# Mutating a nanobody against an archaeal RNA-binding protein

The target is an RNA-binding protein from a Thermoprotei archaeon, or possibly one domain of it: MPKISKLWAEIEATVRIGKKGLSENIINEIKNQLKSRGVVKIKVLRNYAEATPNFDRFRFAEEIAEKTESVLLGVRGRCILLAEKKYALKLKPKSRKRRRR

The starting nanobody, numbered sequentially rather than by an antibody scheme, is: EVQLVESGGGLVQAGGSLGLSCSASGLTFSNYNTGWYRQAPGKQREFVARIERDGSTDYADTVKGRFTISRDNAKNTVYLQMNSLKPEDTAVYYCSSASIFGPPYWGQGTLVTVSS

The two are predicted to dock like this:
Amino acid sequence: MPKISKLWAEIEATVRIGKKGLSENIINEIKNQLKSRGVVKIKVLRNYAEATPNFDRFRFAEEIAEKTESVLLGVRGRCILLAEKKYALKLKPKSRKRRRR
Amino acid sequence: EVQLVESGGGLVQAGGSLGLSCSASGLTFSNYNTGWYRQAPGKQREFVARIERDGSTDYADTVKGRFTISRDNAKNTVYLQMNSLKPEDTAVYYCSSASIFGPPYWGQGTLVTVSS
Repeated sequence: MPKISKLWAEIEATVRIGKKGLSENIINEIKNQLKSRGVVKIKVLRNYAEATPNFDRFRFAEEIAEKTESVLLGVRGRCILLAEKKYALKLKPKSRKRRRR
Repeated sequence: EVQLVESGGGLVQAGGSLGLSCSASGLTFSNYNTGWYRQAPGKQREFVARIERDGSTDYADTVKGRFTISRDNAKNTVYLQMNSLKPEDTAVYYCSSASIFGPPYWGQGTLVTVSS
């Protein structure tokens, strides 16, 4: 299984969130890409971030993960990396192991 | 060049069964996650079933117990057996395969119509 750093480097951002924001169509597209690939990289366009009062990219990423029932792997700049829950269990890096039980 | 071709769509009465096939050239299904998606008129495309490289399967809640996905590696073909069909299963069914690093490949779709 590839490491999260390789996913960041090699996965293209295939979902872009612009002025229309996190619509039901975008949520459905994210879910479908999670089912097909196991992961998805999302680009939050500047026009959305600048138009949104008090925009917090980390809170937005958590909202997306919750609405798509996925796992947030990270946020870098305006890019968000999500994984399907089943796939995320296979990706856990040793240095980032969470205490889960 | 990668091509996915669905077949087996048609008209079937509610309660009936239908088998779909997806054949591939230019990729080997055992190296990809492959799934079925469907799109009814006026609705968004939705996930139906997936078979992963390791053979594990996953299903949408709306089809669990009625649909079965399988793969024949020798024929490089993925199947969707649909039983106990309902009118709400009417849709164009698409086969799709993806690896983690590239965009998914899609077939052209095959129409399934379930009449009352």

None of these binders has been made or tested, and every structure and effect on binding is a prediction.

## Step 1: G to L at position 102

The binder's G102, in CDR3, hydrogen bonds through its backbone to the target's R37. Changing it to leucine is predicted to be neutral, so the starting design remains the template, the best design so far. L102 keeps the same bond and adds nothing, probably because the main chain does the work here.

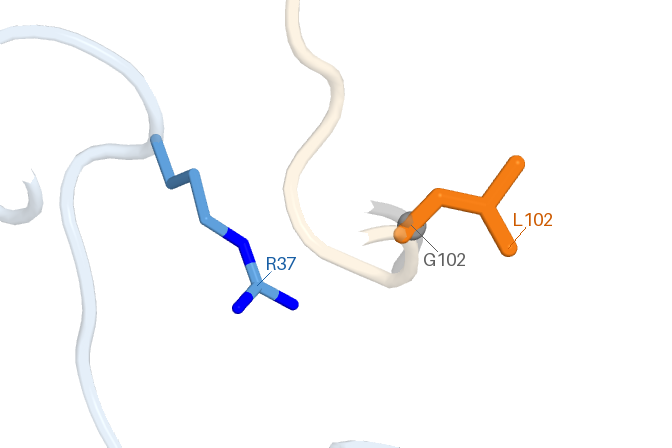
G to L at position 102 beside the target's R37, with the old side chain in gray, the new one in orange and target residues in blue. Here and below, any dashes link polar atoms that lie close in one sampled model; the discussion ignores those that don't recur across predictions.

## Step 2: S to L at position 99

S99, also in CDR3, only grazes the target's R37. With leucine here, the nanobody is predicted to bind worse, and the mutation is dropped. The variant has no reliable placement on the target. Since the serine contributes so little contact, it may matter for the shape of the loop.

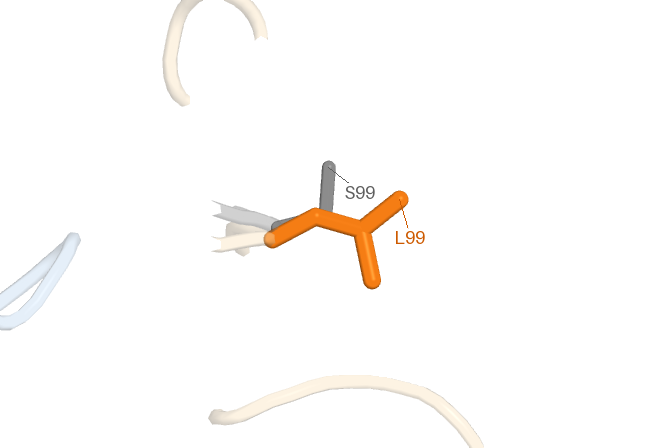
S to L at position 99, with no target residue near enough to draw.

## Step 3: D to W at position 58

In CDR2, D58 forms a salt bridge with the target's K35 and lies near the like-charged E84. Tryptophan brings a predicted loss and is not kept. The binding mode becomes uncertain, plausibly because easing the repulsion from E84 does not make up for losing an acid beside a lysine.

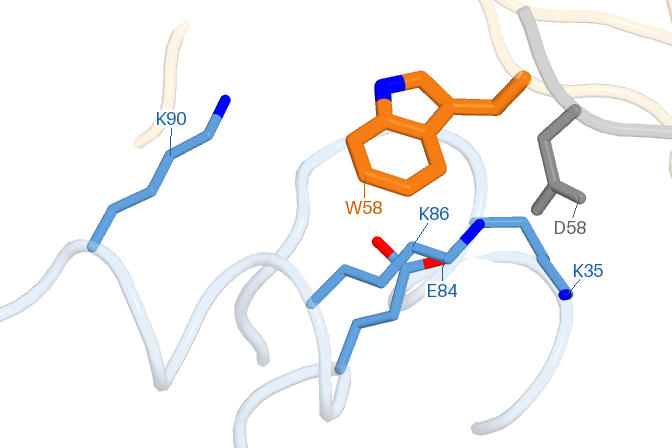
D to W at position 58, with the target's K35, E84, K86 and K90.

## Step 4: D to E at position 54 and A to Q at position 98

D54 in CDR2 is at the edge of contact with the target's K90, while A98 in CDR3 rests against the target's S36. The pair is predicted to be deleterious, and the template stands. No dependable complex emerges. Glutamine could crowd S36, although the longer acid at position 54 may share the blame.

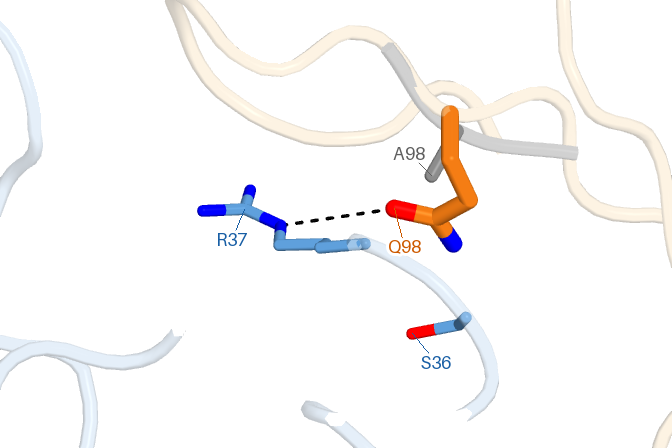
A to Q at position 98, with the target's S36 and R37.

## Step 5: S to P at position 99 and G to A at position 102

Both CDR3 residues lie by the target's R37, with S99 brushing it and G102 bonding to it through the backbone. The result is a predicted loss, with no clear docking, and both mutations are discarded. Position 102 accepts leucine in step 1, so suspicion falls on the proline, which restricts the backbone and removes its amide hydrogen.

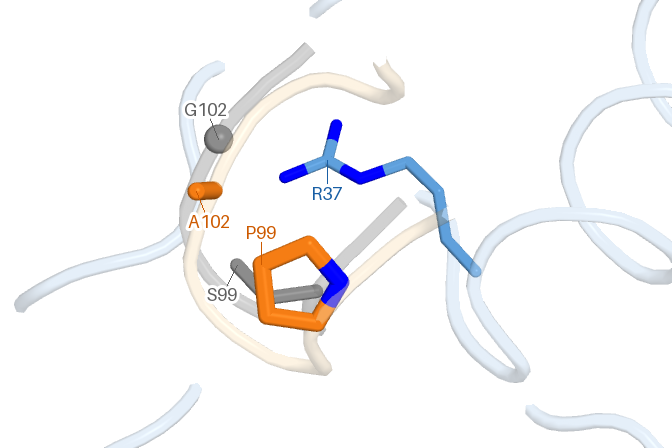
S to P at position 99 and G to A at position 102, with the target's R37.

## Step 6: R to E at position 50 and I to F at position 100

R50 in CDR2 hydrogen bonds to the backbone of the target's K35 and pairs with its E84, despite the positive charges of K35 and K86 nearby. I100 in CDR3 lies against the target's P2, L7 and Y87, and its backbone bonds to R37.

This variant is predicted to bind worse and is set aside. Its position on the target is unresolved. The charge reversal would turn attraction to E84 into repulsion, and phenylalanine might fit poorly, but the two effects cannot be separated.

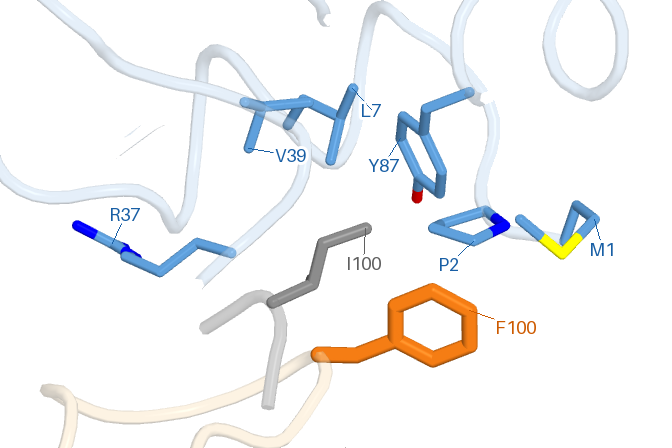
I to F at position 100, overlaid on the template's pose, with the target's P2, L7, R37, V39 and Y87.

## Step 7: F to V at position 101 and G to W at position 102

The CDR3 ring of F101 covers the target's P2, K6, L7 and E10, and G102 makes its backbone bond to R37. Together the mutations give a predicted loss and no trustworthy complex, so neither is kept. Valine probably covers less of the patch, and tryptophan may be too bulky even where leucine fits.

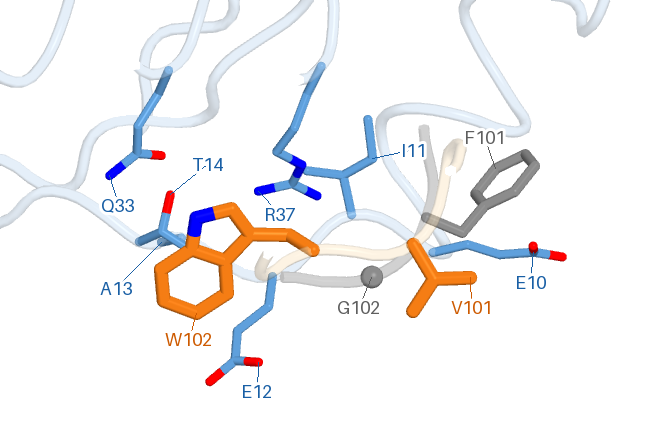
F to V at position 101 and G to W at position 102, overlaid on the template's pose, with target residues including E10, I11 and R37.

## Step 8: R to Y at position 50 and D to Y at position 58

The binder's R50 pairs with the target's E84 and bonds to the K35 backbone, while D58 pairs with the K35 side chain. Two tyrosines are predicted to be deleterious, leaving the template unchanged. The variant finds no settled orientation. Neutral rings cannot form either salt bridge, a likely cost on such a charged surface.

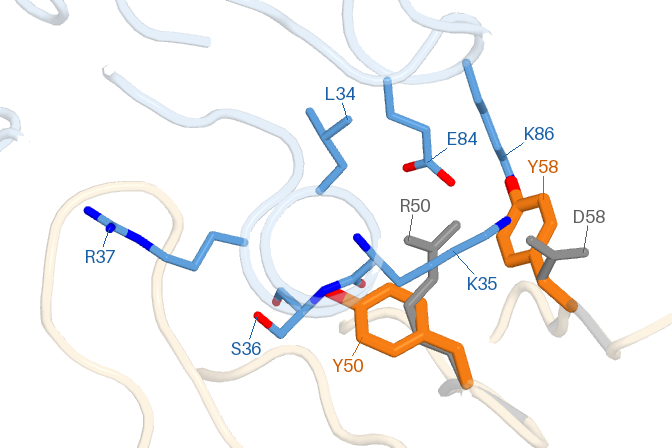
R to Y at position 50 and D to Y at position 58, overlaid on the template's pose, with target residues including K35, E84 and K86.

## Step 9: S to G at position 99 and F to Y at position 101

S99 skims the target's R37, and F101 sits on its P2, K6, L7 and E10. Modest as the mutations look, the nanobody is predicted to bind worse, and they are dropped. Its docking is uncertain. Glycine may loosen CDR3, or the tyrosine hydroxyl may be awkward to bury.

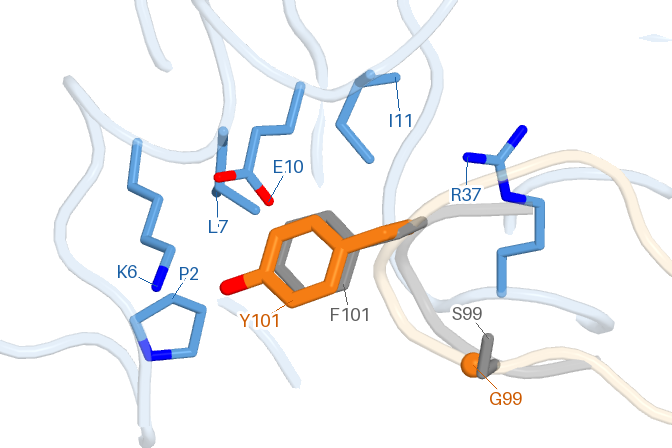
S to G at position 99 and F to Y at position 101, with the target's P2, K6, L7, E10, I11 and R37.

## Step 10: E to L at position 52 and P to A at position 104

E52 in CDR2 forms salt bridges with the target's K86 and K90. P104 in CDR3 makes slight contact with the target's S36 and R37. The outcome is a large predicted gain, and this double mutant becomes the template.

L52 has no persistent contact and A104 only grazes R37, so the new side chains do not explain the gain directly. Elsewhere, the binder's S99 gains a backbone hydrogen bond to R37 and I100 reaches the target's I11, while the binder's framework Y37 loses its bond to the S36 backbone. Removing the proline may let CDR3 settle better, and exposed salt bridges are often worth little, but neither mutation is tested alone.

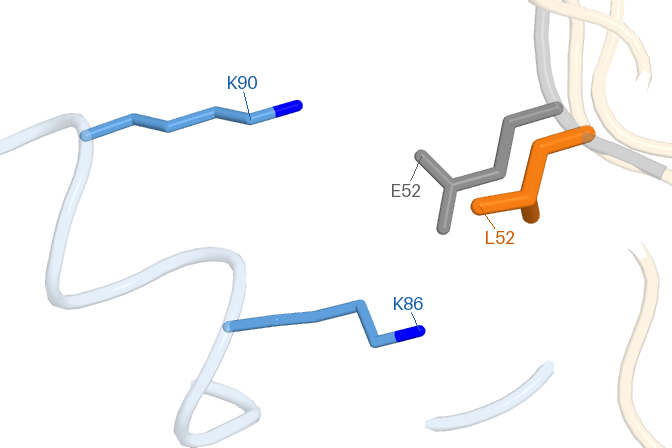
E to L at position 52, with the target's K86 and K90.

## Step 11: R to T at position 53

R53 in CDR2 has no lasting contact with the target. Threonine is predicted to be neutral and is not adopted. It makes no lasting contact either, consistent with a position outside the direct interface.

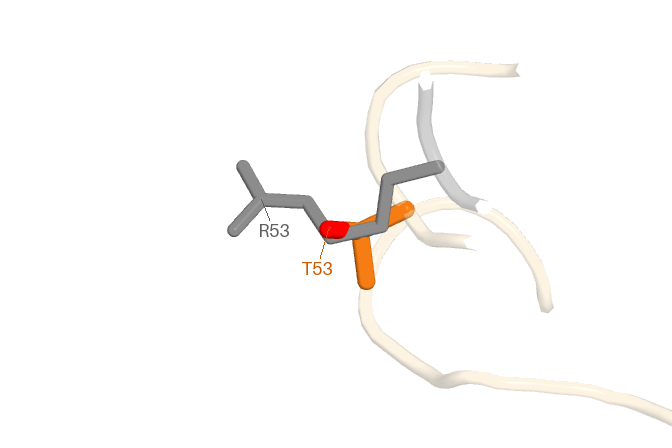
R to T at position 53, with no target residue close enough to show.

## Step 12: I to E at position 100

In the current template, I100 touches the target's P2, I11 and Y87. Glutamate is predicted to be beneficial, and it joins the template.

E100 lies against the target's L7, V39 and Y87 and hydrogen bonds to Y87. The binder's N33 also gains a bond to the S36 backbone, and A98 now contacts R37. Glutamate's methylenes can meet nonpolar neighbors while its tip takes a polar partner, though the gain may come as much from the resettling of the loops.

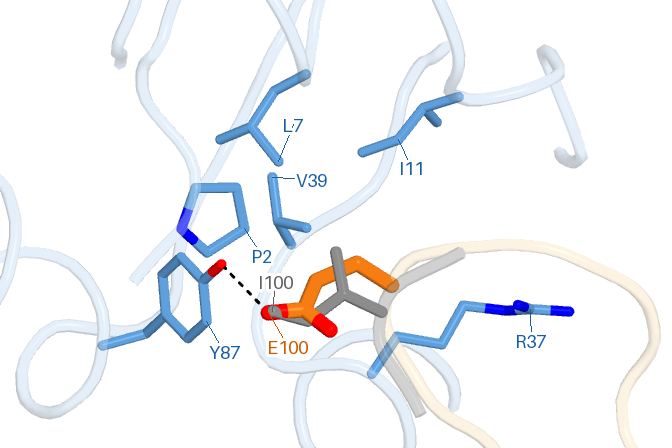
I to E at position 100, with the target's P2, L7, I11, R37, V39 and Y87.

## Step 13: D to N at position 58

The binder's D58 now forms its salt bridge with the target's K86. Asparagine causes a large predicted loss and is rejected. No reliable complex is found. Because asparagine keeps nearly the same shape, the negative charge is probably what matters, which also fits the losses with tryptophan and tyrosine.

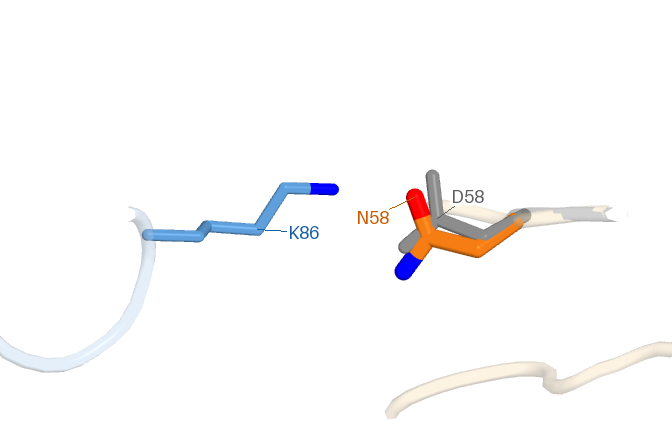
D to N at position 58, overlaid on the template's pose, with the target's K86.

## Step 14: F to L at position 29 and E to P at position 100

F29 in CDR1 makes no consistent contact, while E100 touches the target's L7, V39 and Y87 and hydrogen bonds to Y87. Predicted binding is essentially unchanged, so the template keeps F29 and E100.

L29 stays out of contact, and P100 rests on V39 and Y87 without the hydrogen bond. The binder's Y37 regains its bond to the S36 backbone, while N33 loses its own and A98 leaves R37. This suggests that packing against V39 and Y87 matters more than the acid itself.

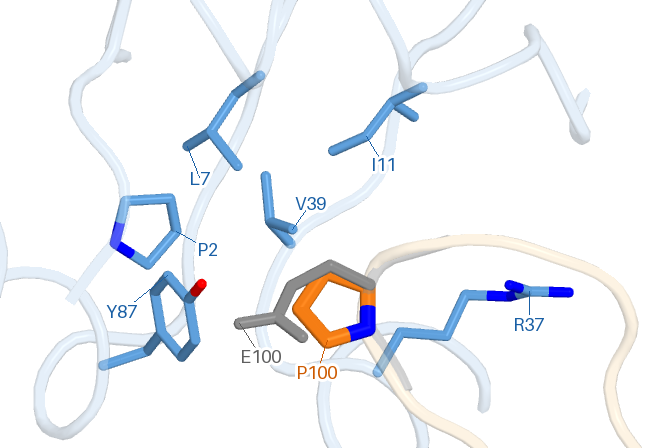
E to P at position 100, with the target's P2, L7, I11, R37, V39 and Y87.

## Step 15: A to F at position 98

The methyl group of A98 sits against the target's S36 and R37. With phenylalanine, the nanobody is predicted to bind far worse, and alanine stays. The variant cannot be placed with confidence. There is probably room for only a small side chain, as the glutamine in step 4 also hints.

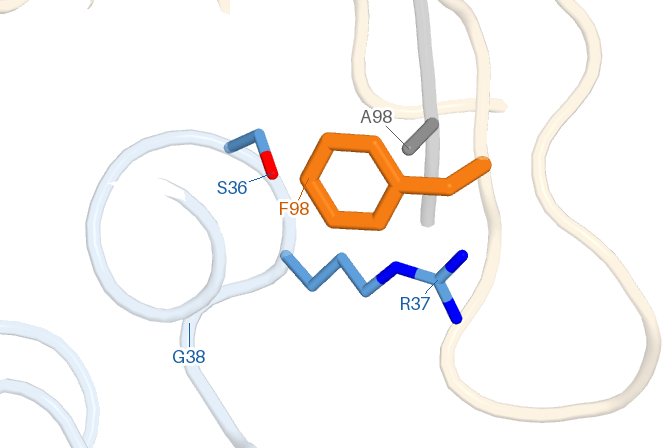
A to F at position 98, with the target's S36, R37 and G38.

## Step 16: N to S at position 33 and F to N at position 101

N33 in CDR1 hydrogen bonds to the backbone of the target's S36, and F101 spans the target's P2, K6, L7, E10 and I11. A large predicted loss follows, with no well-defined complex, and the pair is discarded. Serine may fall short of S36, and asparagine offers little of the ring's nonpolar surface. Either could be responsible.

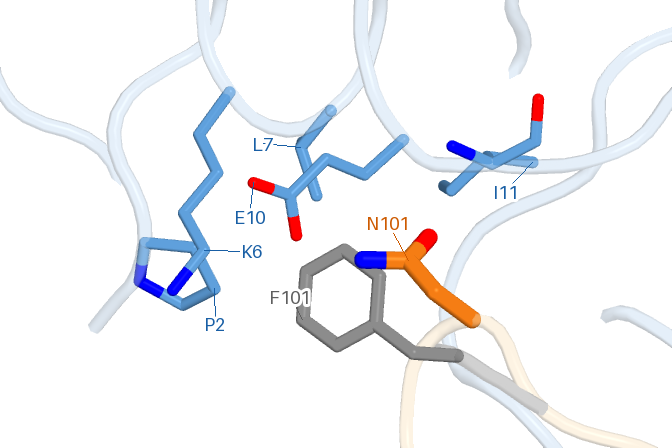
F to N at position 101, overlaid on the template's pose, with the target's P2, K6, L7, E10 and I11.

## Step 17: R to T at position 53

The mutation from step 11 returns on a template that now carries E100, where R53 still has no stable contact. This time it yields a predicted gain and is carried forward.

T53 does not engage the target, but the binder's nearby S56 gains a hydrogen bond to the target's K86. Removing a positive charge may help CDR2 approach the lysines. The contacts do not explain why the same mutation is neutral earlier, so the benefit may depend on context.

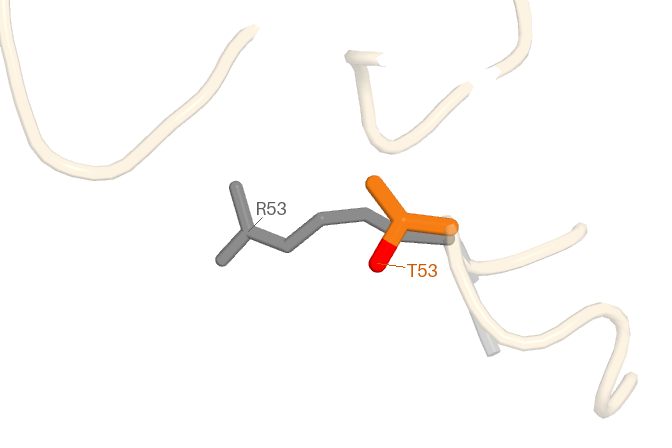
R to T at position 53, with no target residue within drawing range.

## Step 18: S to T at position 99 and P to D at position 103

In CDR3, S99 bonds through its backbone to the target's R37, which P103 only brushes. The combination is predicted to be strongly deleterious and is not kept. The binding mode is again unclear. A branched threonine or the loss of proline's rigidity could each distort the loop.

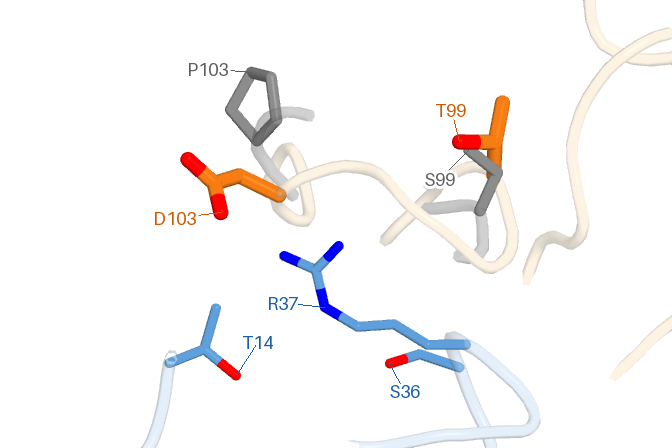
S to T at position 99 and P to D at position 103, overlaid on the template's pose, with the target's T14, S36 and R37.

## The final design

The best design is the template from step 17. It carries E to L at position 52, R to T at position 53, I to E at position 100 and P to A at position 104. It is predicted to bind far better than the start, with a confidently modelled interface.

Its sequence is: EVQLVESGGGLVQAGGSLGLSCSASGLTFSNYNTGWYRQAPGKQREFVARILTDGSTDYADTVKGRFTISRDNAKNTVYLQMNSLKPEDTAVYYCSSASEFGPAYWGQGTLVTVSS

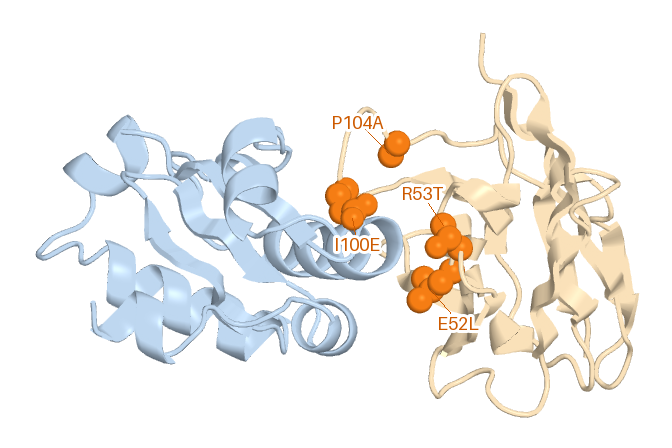
The final complex, with the target in pale blue, the binder in pale orange and side chains that differ from the start as orange spheres.

## What this target wants from a binder

The predictions favor a CDR3 that fits closely around the target's helical S36 and R37. That means a small alanine at binder position 98, serine at 99, and backbone hydrogen bonds to R37 from positions 99 and 102. Position 100 does best packing on the target's V39 and Y87, with glutamate or, in a double mutant, proline. F101 covers the target's P2, K6, L7, E10 and I11, and every variant replacing it is predicted to bind worse, though each carries a second mutation.

In CDR2, the predictions favor keeping R50 against the target's E84 and K35 backbone, and an acid at position 58 near the lysines, even though D58 has no salt bridge in the final model. There, L52 lies on the target's K86, S56 hydrogen bonds to it, and D54 pairs with K90. Position 52 need not be acidic, at least alongside A104, and position 53 can shed its positive charge.

The binder's N33 bonds to the S36 backbone, and the framework residues Y37, Q44, R45 and F47, never mutated here, line the target's helix from N25 to K35. The predictions argue most clearly against bulk at position 98, replacing S99 and neutralizing D58.